Fitting a nanobody to a charged helical face of a Bacillaceae sporulation protein

The site on this Bacillaceae sporulation protein posed a mixed chemical problem. It was mostly helical, with acidic and basic side chains interspersed among hydrophobic ones, so a binder had to cover nonpolar surface without stranding charges away from water. All structures and binding outcomes here were computed rather than measured, and they may be mistaken.

Target sequence: MNQTLAYLREALANYADRHHAVAIHLYKKLRSKPYKNEEQFVRDLSQKEAAFLDRMLRQEMKYAKEEQDDVRIHHLNEIYEQLI

Starting nanobody: EVQLVESGGGLVQPGGSLRLSCAASGFTFSKYGMSWVRQAPGKGLEWVATISSKGRFTYYVDSVKGRFTISRDNAKKSLYLQMNSLRAEDTAVYYCARVAKRFIGFLGVDYFDHRGQGTLVTVSS

Folding the sequences together gives this model.
Amino acid sequence: MNQTLAYLREALANYADRHHAVAIHLYKKLRSKPYKNEEQFVRDLSQKEAAFLDRMLRQEMKYAKEEQDDVRIHHLNEIYEQLI
Amino acid sequence: EVQLVESGGGLVQPGGSLRLSCAASGFTFSKYGMSWVRQAPGKGLEWVATISSKGRFTYYVDSVKGRFTISRDNAKKSLYLQMNSLRAEDTAVYYCARVAKRFIGFLGVDYFDHRGQGTLVTVSS
Repeated sequence: MNQTLAYLREALANYADRHHAVAIHLYKKLRSKPYKNEEQFVRDLSQKEAAFLDRMLRQEMKYAKEEQDDVRIHHLNEIYEQLI
Repeated sequence: EVQLVESGGGLVQPGGSLRLSCAASGFTFSKYGMSWVRQAPGKGLEWVATISSKGRFTYYVDSVKGRFTISRDNAKKSLYLQMNSLRAEDTAVYYCARVAKRFIGFLGVDYFDHRGQGTLVTVSS
């Protein structure tokens, strides 16, 4: 699993632990296949999954900016770019 | 140079409909996500909707879901917003905006690197 998808998995785990149904499904999907990169993962998304991920990534990047975590912003942004 | 020109605004009664258009030039339109943002009188910018570069994904602020539809025609380099069931709170200047590819800089509405001059939508009895 590449580093960008590892950051996505970590973020999804937080939302899955809070019982967000779409996050649980995305977390399982990310772990069920050996995705090479974020482009490949995004190709497997439905519109509902993409909409959830768009909202989550915007919030998570805001949190990372508040913490000045530029590495986390970079990786989450790589996924966000695939959704746009 | 990047240019975005909005049109289709006007005065409409509550419950009515409008279709906004945006003509894009000066960049490869099909490579960029596009958004509509709006600014109500005396308020800050509010994101309304985004469509991905190929049109595969669409995203909406909760207050417009089911009423507004964003679409694009990459051959015509055009972005559209179909607005139905309009409400007084939809009154704003609507801007066509190009989505920035990187989340860099200070947060807010900085997801957009270019926007047009806007088109006014007034929803009033």

Residues are numbered sequentially along each chain, with no antibody numbering scheme. Each round made one substitution in the best design so far, called the reference, and was judged against it.

Round 1 changed S to I at position 52 in CDR2, where the serine rested against the target's I84. The variant ranked far lower than the starting design. It could not be placed on the target with confidence, and one possible reason was that a branched side chain needed more room than this close contact allowed.

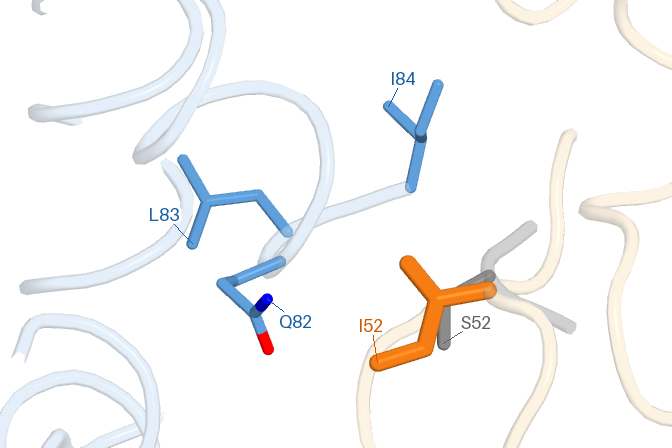
S to I at position 52 near target Q82, L83 and I84, with the old side chain gray, the new one orange and target residues blue. These views use one predicted model apiece and draw its polar contacts as dashes; the description keeps to bonds found in a majority of the models.

Round 2 tried G to V at position 105, a CDR3 glycine with no consistent target contact. This was predicted to diminish binding greatly, and no reliable binding geometry emerged. Glycine permits backbone angles that valine resists, so the substitution may have distorted the loop.

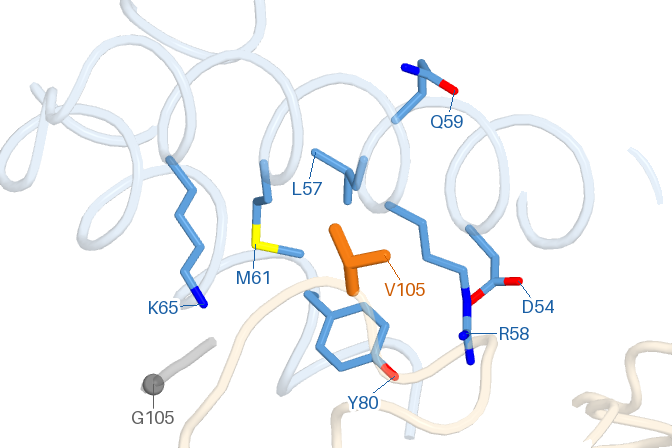
G to V at position 105, overlaid on the reference pose, with target residues including R58, M61 and Y80.

In round 3 the substitution was Y to R at position 59. This CDR2 tyrosine lay against the target's A50, A51 and D54 and hydrogen-bonded to the backbone of its L83. The variant was predicted to bind much worse, and its placement was uncertain. Although arginine could in principle pair with the aspartate, it probably could not replace a flat ring covering small nonpolar side chains.

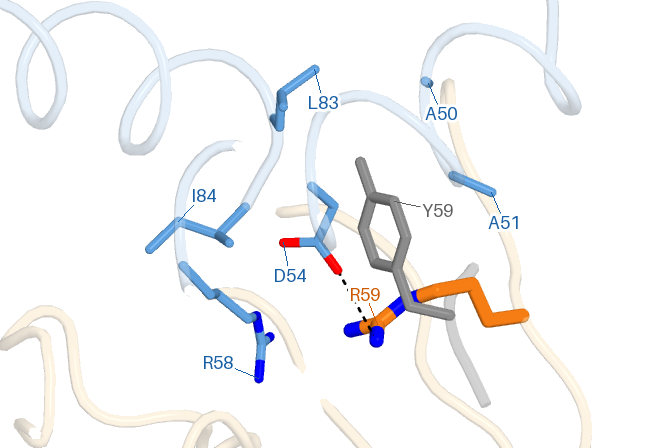
Y to R at position 59, with target residues including A50, A51, D54 and L83.

Round 4 changed V to W at position 99 in CDR3, another neighbor of the target's I84. The result was inferior by the score. There was no trustworthy complex to inspect, but the indole may have been too large for a space suited to valine.

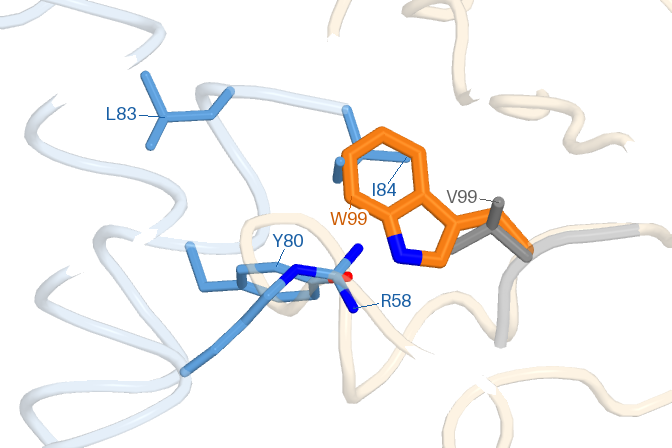
V to W at position 99, overlaid on the reference pose beside target R58, Y80, L83 and I84.

Round 5 tested S to K at position 53, where the CDR2 serine only grazed the target's I84. This was predicted to boost binding, and the variant became the reference. The nanobody shifted on the target, and the lysine packed against I84. Its long hydrocarbon stem plausibly supplied contact that serine could not, while its charged tip could stay in water.

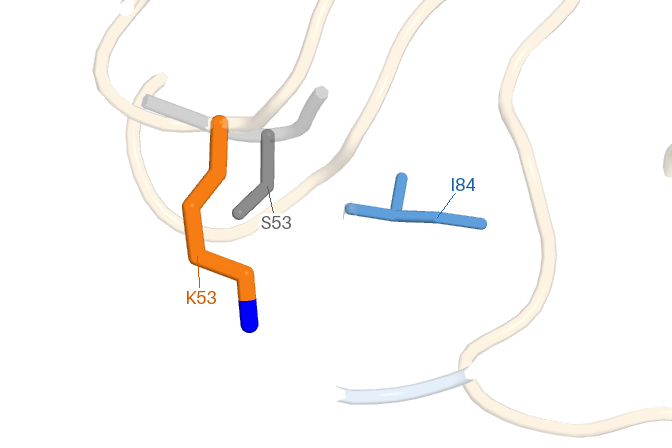
S to K at position 53 beside target I84.

Round 6 changed K to F at position 53, replacing the lysine that now leaned on the target's I84. The variant ranked far lower and had no dependable pose, so the lysine stayed. Hydrophobicity alone was apparently insufficient, perhaps because a rigid ring could not bend around the isoleucine as a flexible chain could.

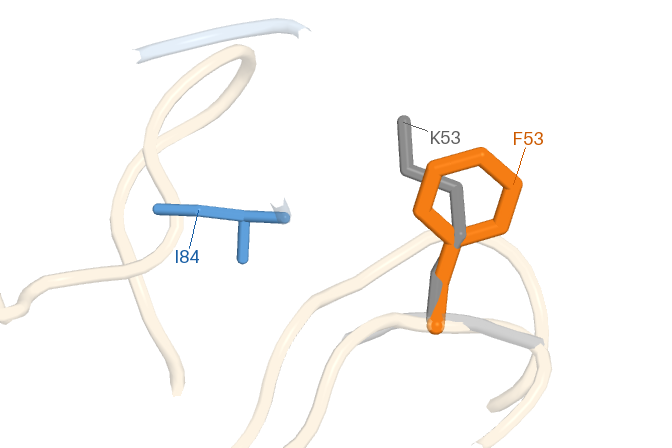
K to F at position 53, overlaid on the reference pose beside target I84.

Round 7 made the substitution R to L at position 56. The CDR2 arginine lay along the target's R43 and hydrogen-bonded to the backbone of its V42, R43 and L45. The leucine variant was predicted to bind worse. Leucine merely brushed target Q47, and the pose shifted. Binder F106 gained contact with target K62, but binder Y59 left target A50, binder F103 left target N77, and binder D110 lost its salt bridge to target R58. Removing a side chain that donated hydrogen bonds probably loosened this edge of the interface.

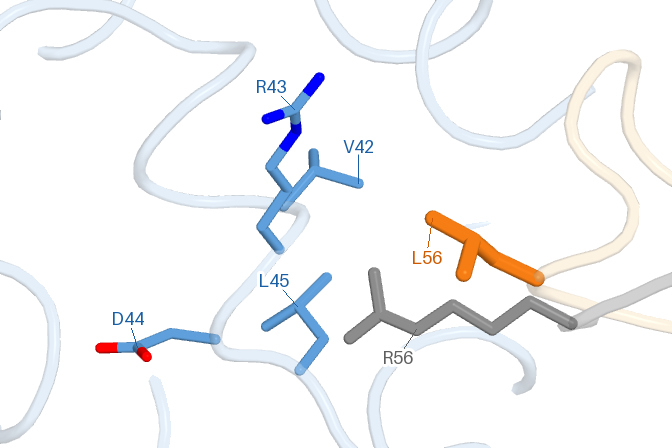
R to L at position 56, with target V42, R43, D44 and L45.

Round 8 tried R to K at position 56, replacing the same backbone-binding arginine. The two designs ranked about level, and the reference kept arginine. Lysine retained a hydrogen bond to the backbone of target R43, while binder F57 gained contact with target L45 and binder F103 lost target N77. Together with the leucine result, this suggested that a long, positive hydrogen-bond donor mattered more than arginine's full network.

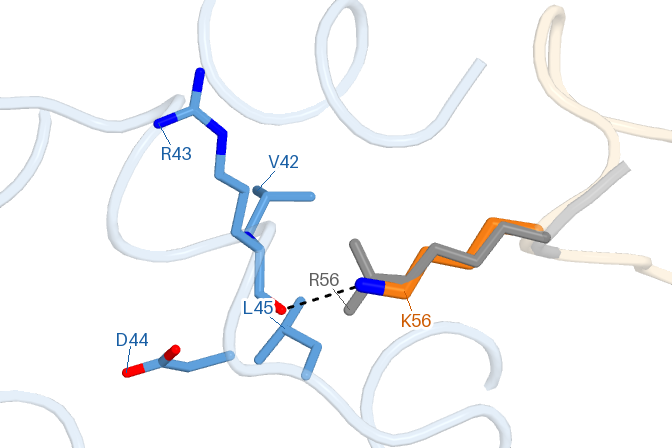
R to K at position 56, with target V42, R43, D44 and L45.

In round 9 the change was G to K at position 105, where the glycine now lightly touched the target's I73. The variant was far inferior by the score and yielded no convincing complex. Since a flexible, charged residue fared as badly as valine, the loop seemed to need glycine's small size or backbone freedom.

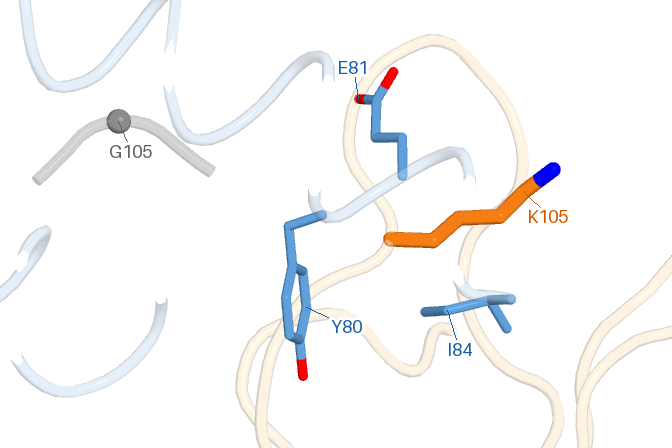
G to K at position 105, overlaid on the reference pose with target Y80, E81 and I84.

Round 10 changed K to R at position 101, a CDR3 residue in marginal contact with the target's E81. The variant was predicted to bind better and became the reference, carrying K53 with it. The new arginine still only skimmed E81. Its neighbor in the binder, R102, however, gained a salt bridge to target D54 and packing against target Y80, while approaching the like-charged target R58. Binder F103 lost contact with target N77. The benefit therefore looked indirect, perhaps arising from a loop arrangement that presented R102 better.

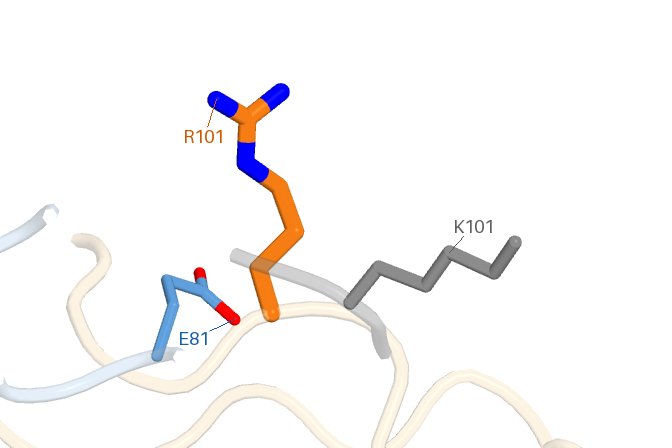
K to R at position 101 near target E81, with the earlier binder overlaid on the new pose.

Round 11 tested A to G at position 100 in CDR3, where alanine made no lasting contact with the target. It ranked lower. Glycine made none either, but binder R102 lost its contacts with target D54 and Y80. Extra backbone flexibility may have unsettled the loop that held that arginine in place.

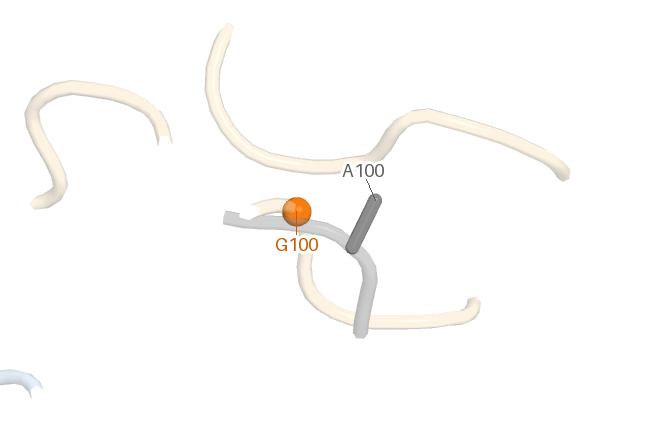
A to G at position 100, with no target residue close enough to draw.

Round 12 changed G to S at position 108, another CDR3 residue without a steady partner on the target. The substitution was predicted to diminish binding. Serine found no partner, and although binder K53 gained hydrogen bonds to the backbone of target E81 and I84, binder R102 again let go of target D54 and Y80. An altered loop shape was the likely cause.

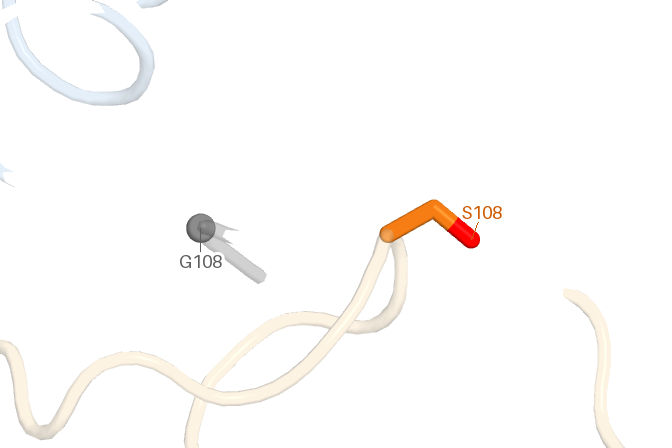
G to S at position 108, with the earlier binder overlaid on the new pose and no target residue nearby.

Round 13 tried F to Y at position 103, whose CDR3 ring sat against the target's M61, I73 and Y80. The variant was inferior by the score. Tyrosine kept target Y80 but traded M61 and I73 for N77. Binder K53 gained a hydrogen bond to the backbone of target I84, while binder R102 lost target D54 and Y80. The added hydroxyl probably suited this nonpolar patch poorly and drew the ring toward more polar surroundings.

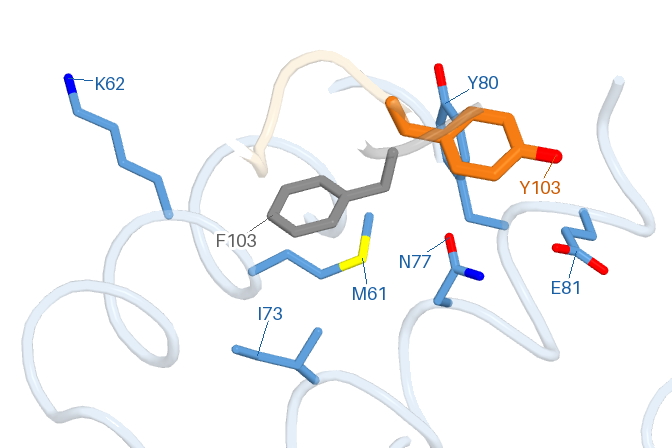
F to Y at position 103, with target residues including M61, I73, N77 and Y80.

Round 14 changed R to E at position 102. Besides its salt bridge to target D54, this arginine packed against the target's Y80, E81 and I84 and made hydrogen bonds involving Y80 and E81. The variant was predicted to bind worse. Glutamate made only glancing contact with target N77 and E81, and binder F103 lost target I73, though binder K53 gained a hydrogen bond to the backbone of target I84. Repulsion from the target's D54 and E81 plausibly outweighed any attraction to its R58.

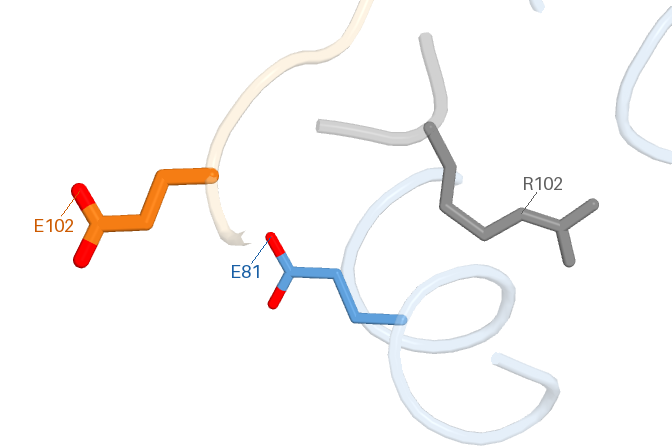
R to E at position 102 near target E81, with the earlier binder overlaid on the new pose.

In round 15 the substitution was F to S at position 57, a CDR2 ring nestled among the target's V42, L45, Q47, A50 and L83. The variant ranked far lower, and its position on the target was unresolved. A small polar serine presumably left this largely hydrophobic patch uncovered.

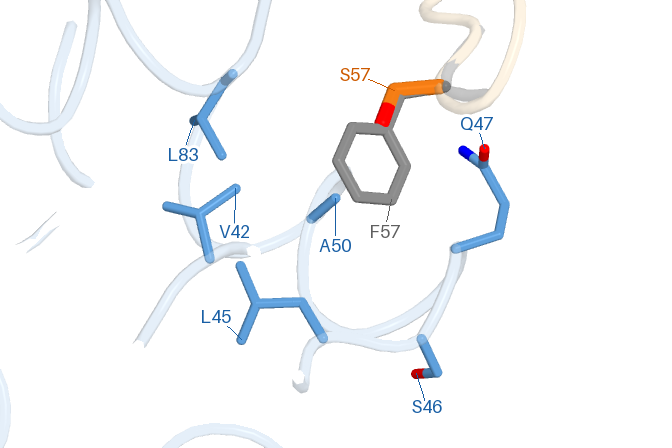
F to S at position 57, overlaid on the reference pose, with target residues including V42, L45, A50 and L83.

Round 16 tested K to W at position 53, where lysine rested on the target's I84. This was predicted to diminish binding sharply. Tryptophan did contact target E81 and I84, but with the nanobody in a different pose. As with phenylalanine, a bulky ring seemed incompatible with the reference arrangement.

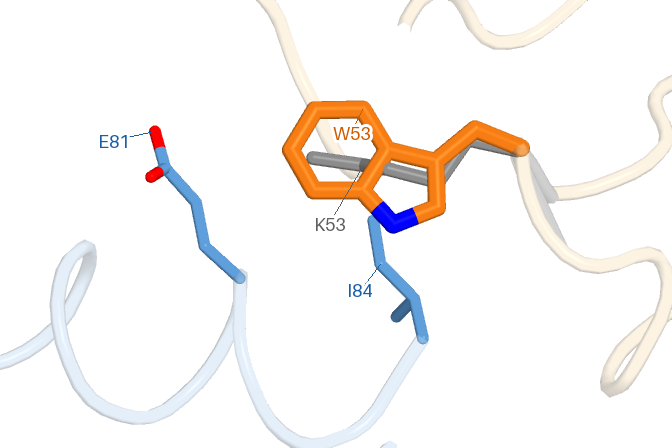
K to W at position 53 near target E81 and I84, with the earlier binder overlaid on the new pose.

Round 17 changed R to D at position 102, replacing the arginine that linked the target's D54 with its Y80, E81 and I84. The variant was far inferior by the score. Aspartate held no stable target contact, although binder K53 gained a hydrogen bond to the backbone of target I84. It carried the same charge as glutamate with less reach, which may explain the larger penalty.

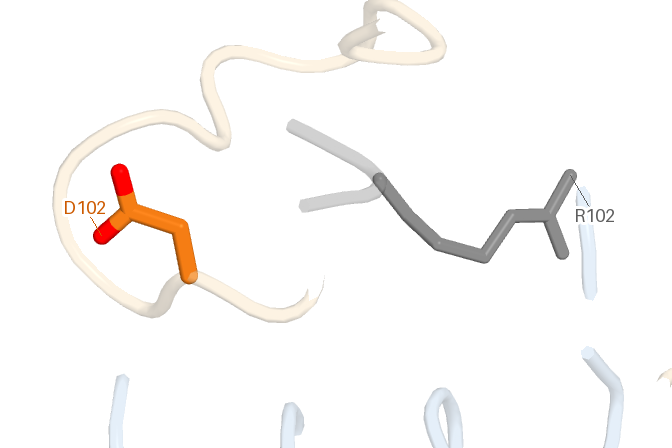
R to D at position 102, with the earlier binder overlaid on the new pose and no target residue close enough to draw.

The best design overall was the reference from round 10, combining S to K at position 53 with K to R at position 101. It ranked far higher than the start, and its interface was predicted with moderate confidence.

Final nanobody: EVQLVESGGGLVQPGGSLRLSCAASGFTFSKYGMSWVRQAPGKGLEWVATISKKGRFTYYVDSVKGRFTISRDNAKKSLYLQMNSLRAEDTAVYYCARVARRFIGFLGVDYFDHRGQGTLVTVSS

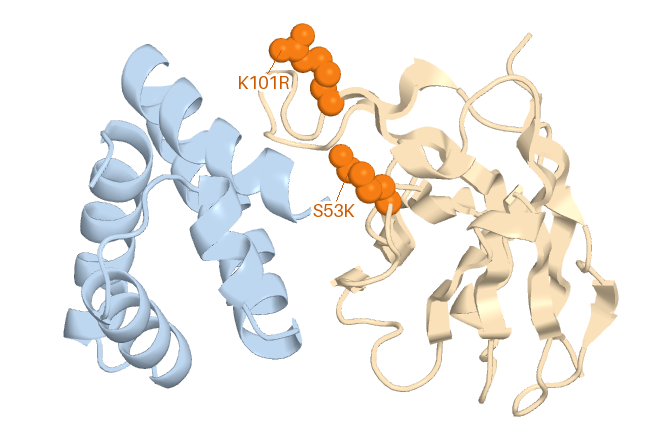
The final complex, with the target pale blue, the binder pale orange and side chains that differ from the start as orange spheres.

In the binder's CDR2, the predictions favored aromatic rings at positions 57 and 59 to cover the surface around target A50 and L83, and arginine or lysine at 56 to reach the target backbone near R43. Around target I84, they preferred a small serine at binder position 52, a flexible lysine at 53 and, from CDR3, a compact valine at 99.

Elsewhere in CDR3, they favored arginine at 102 to pair with target D54, and phenylalanine at 103 against target M61, I73 and Y80. The binder's A100, R101, G105 and G108 were preferred despite little direct contact, probably because they shaped the loop. By these predictions, the things to avoid in the binder were added bulk at 52 or 99, aromatic rings at 53, leucine at 56, loss of the rings at 57 or 59, negative charge at 102, a hydroxyl on the ring at 103, and adding glycine at 100 or replacing it at 105 or 108.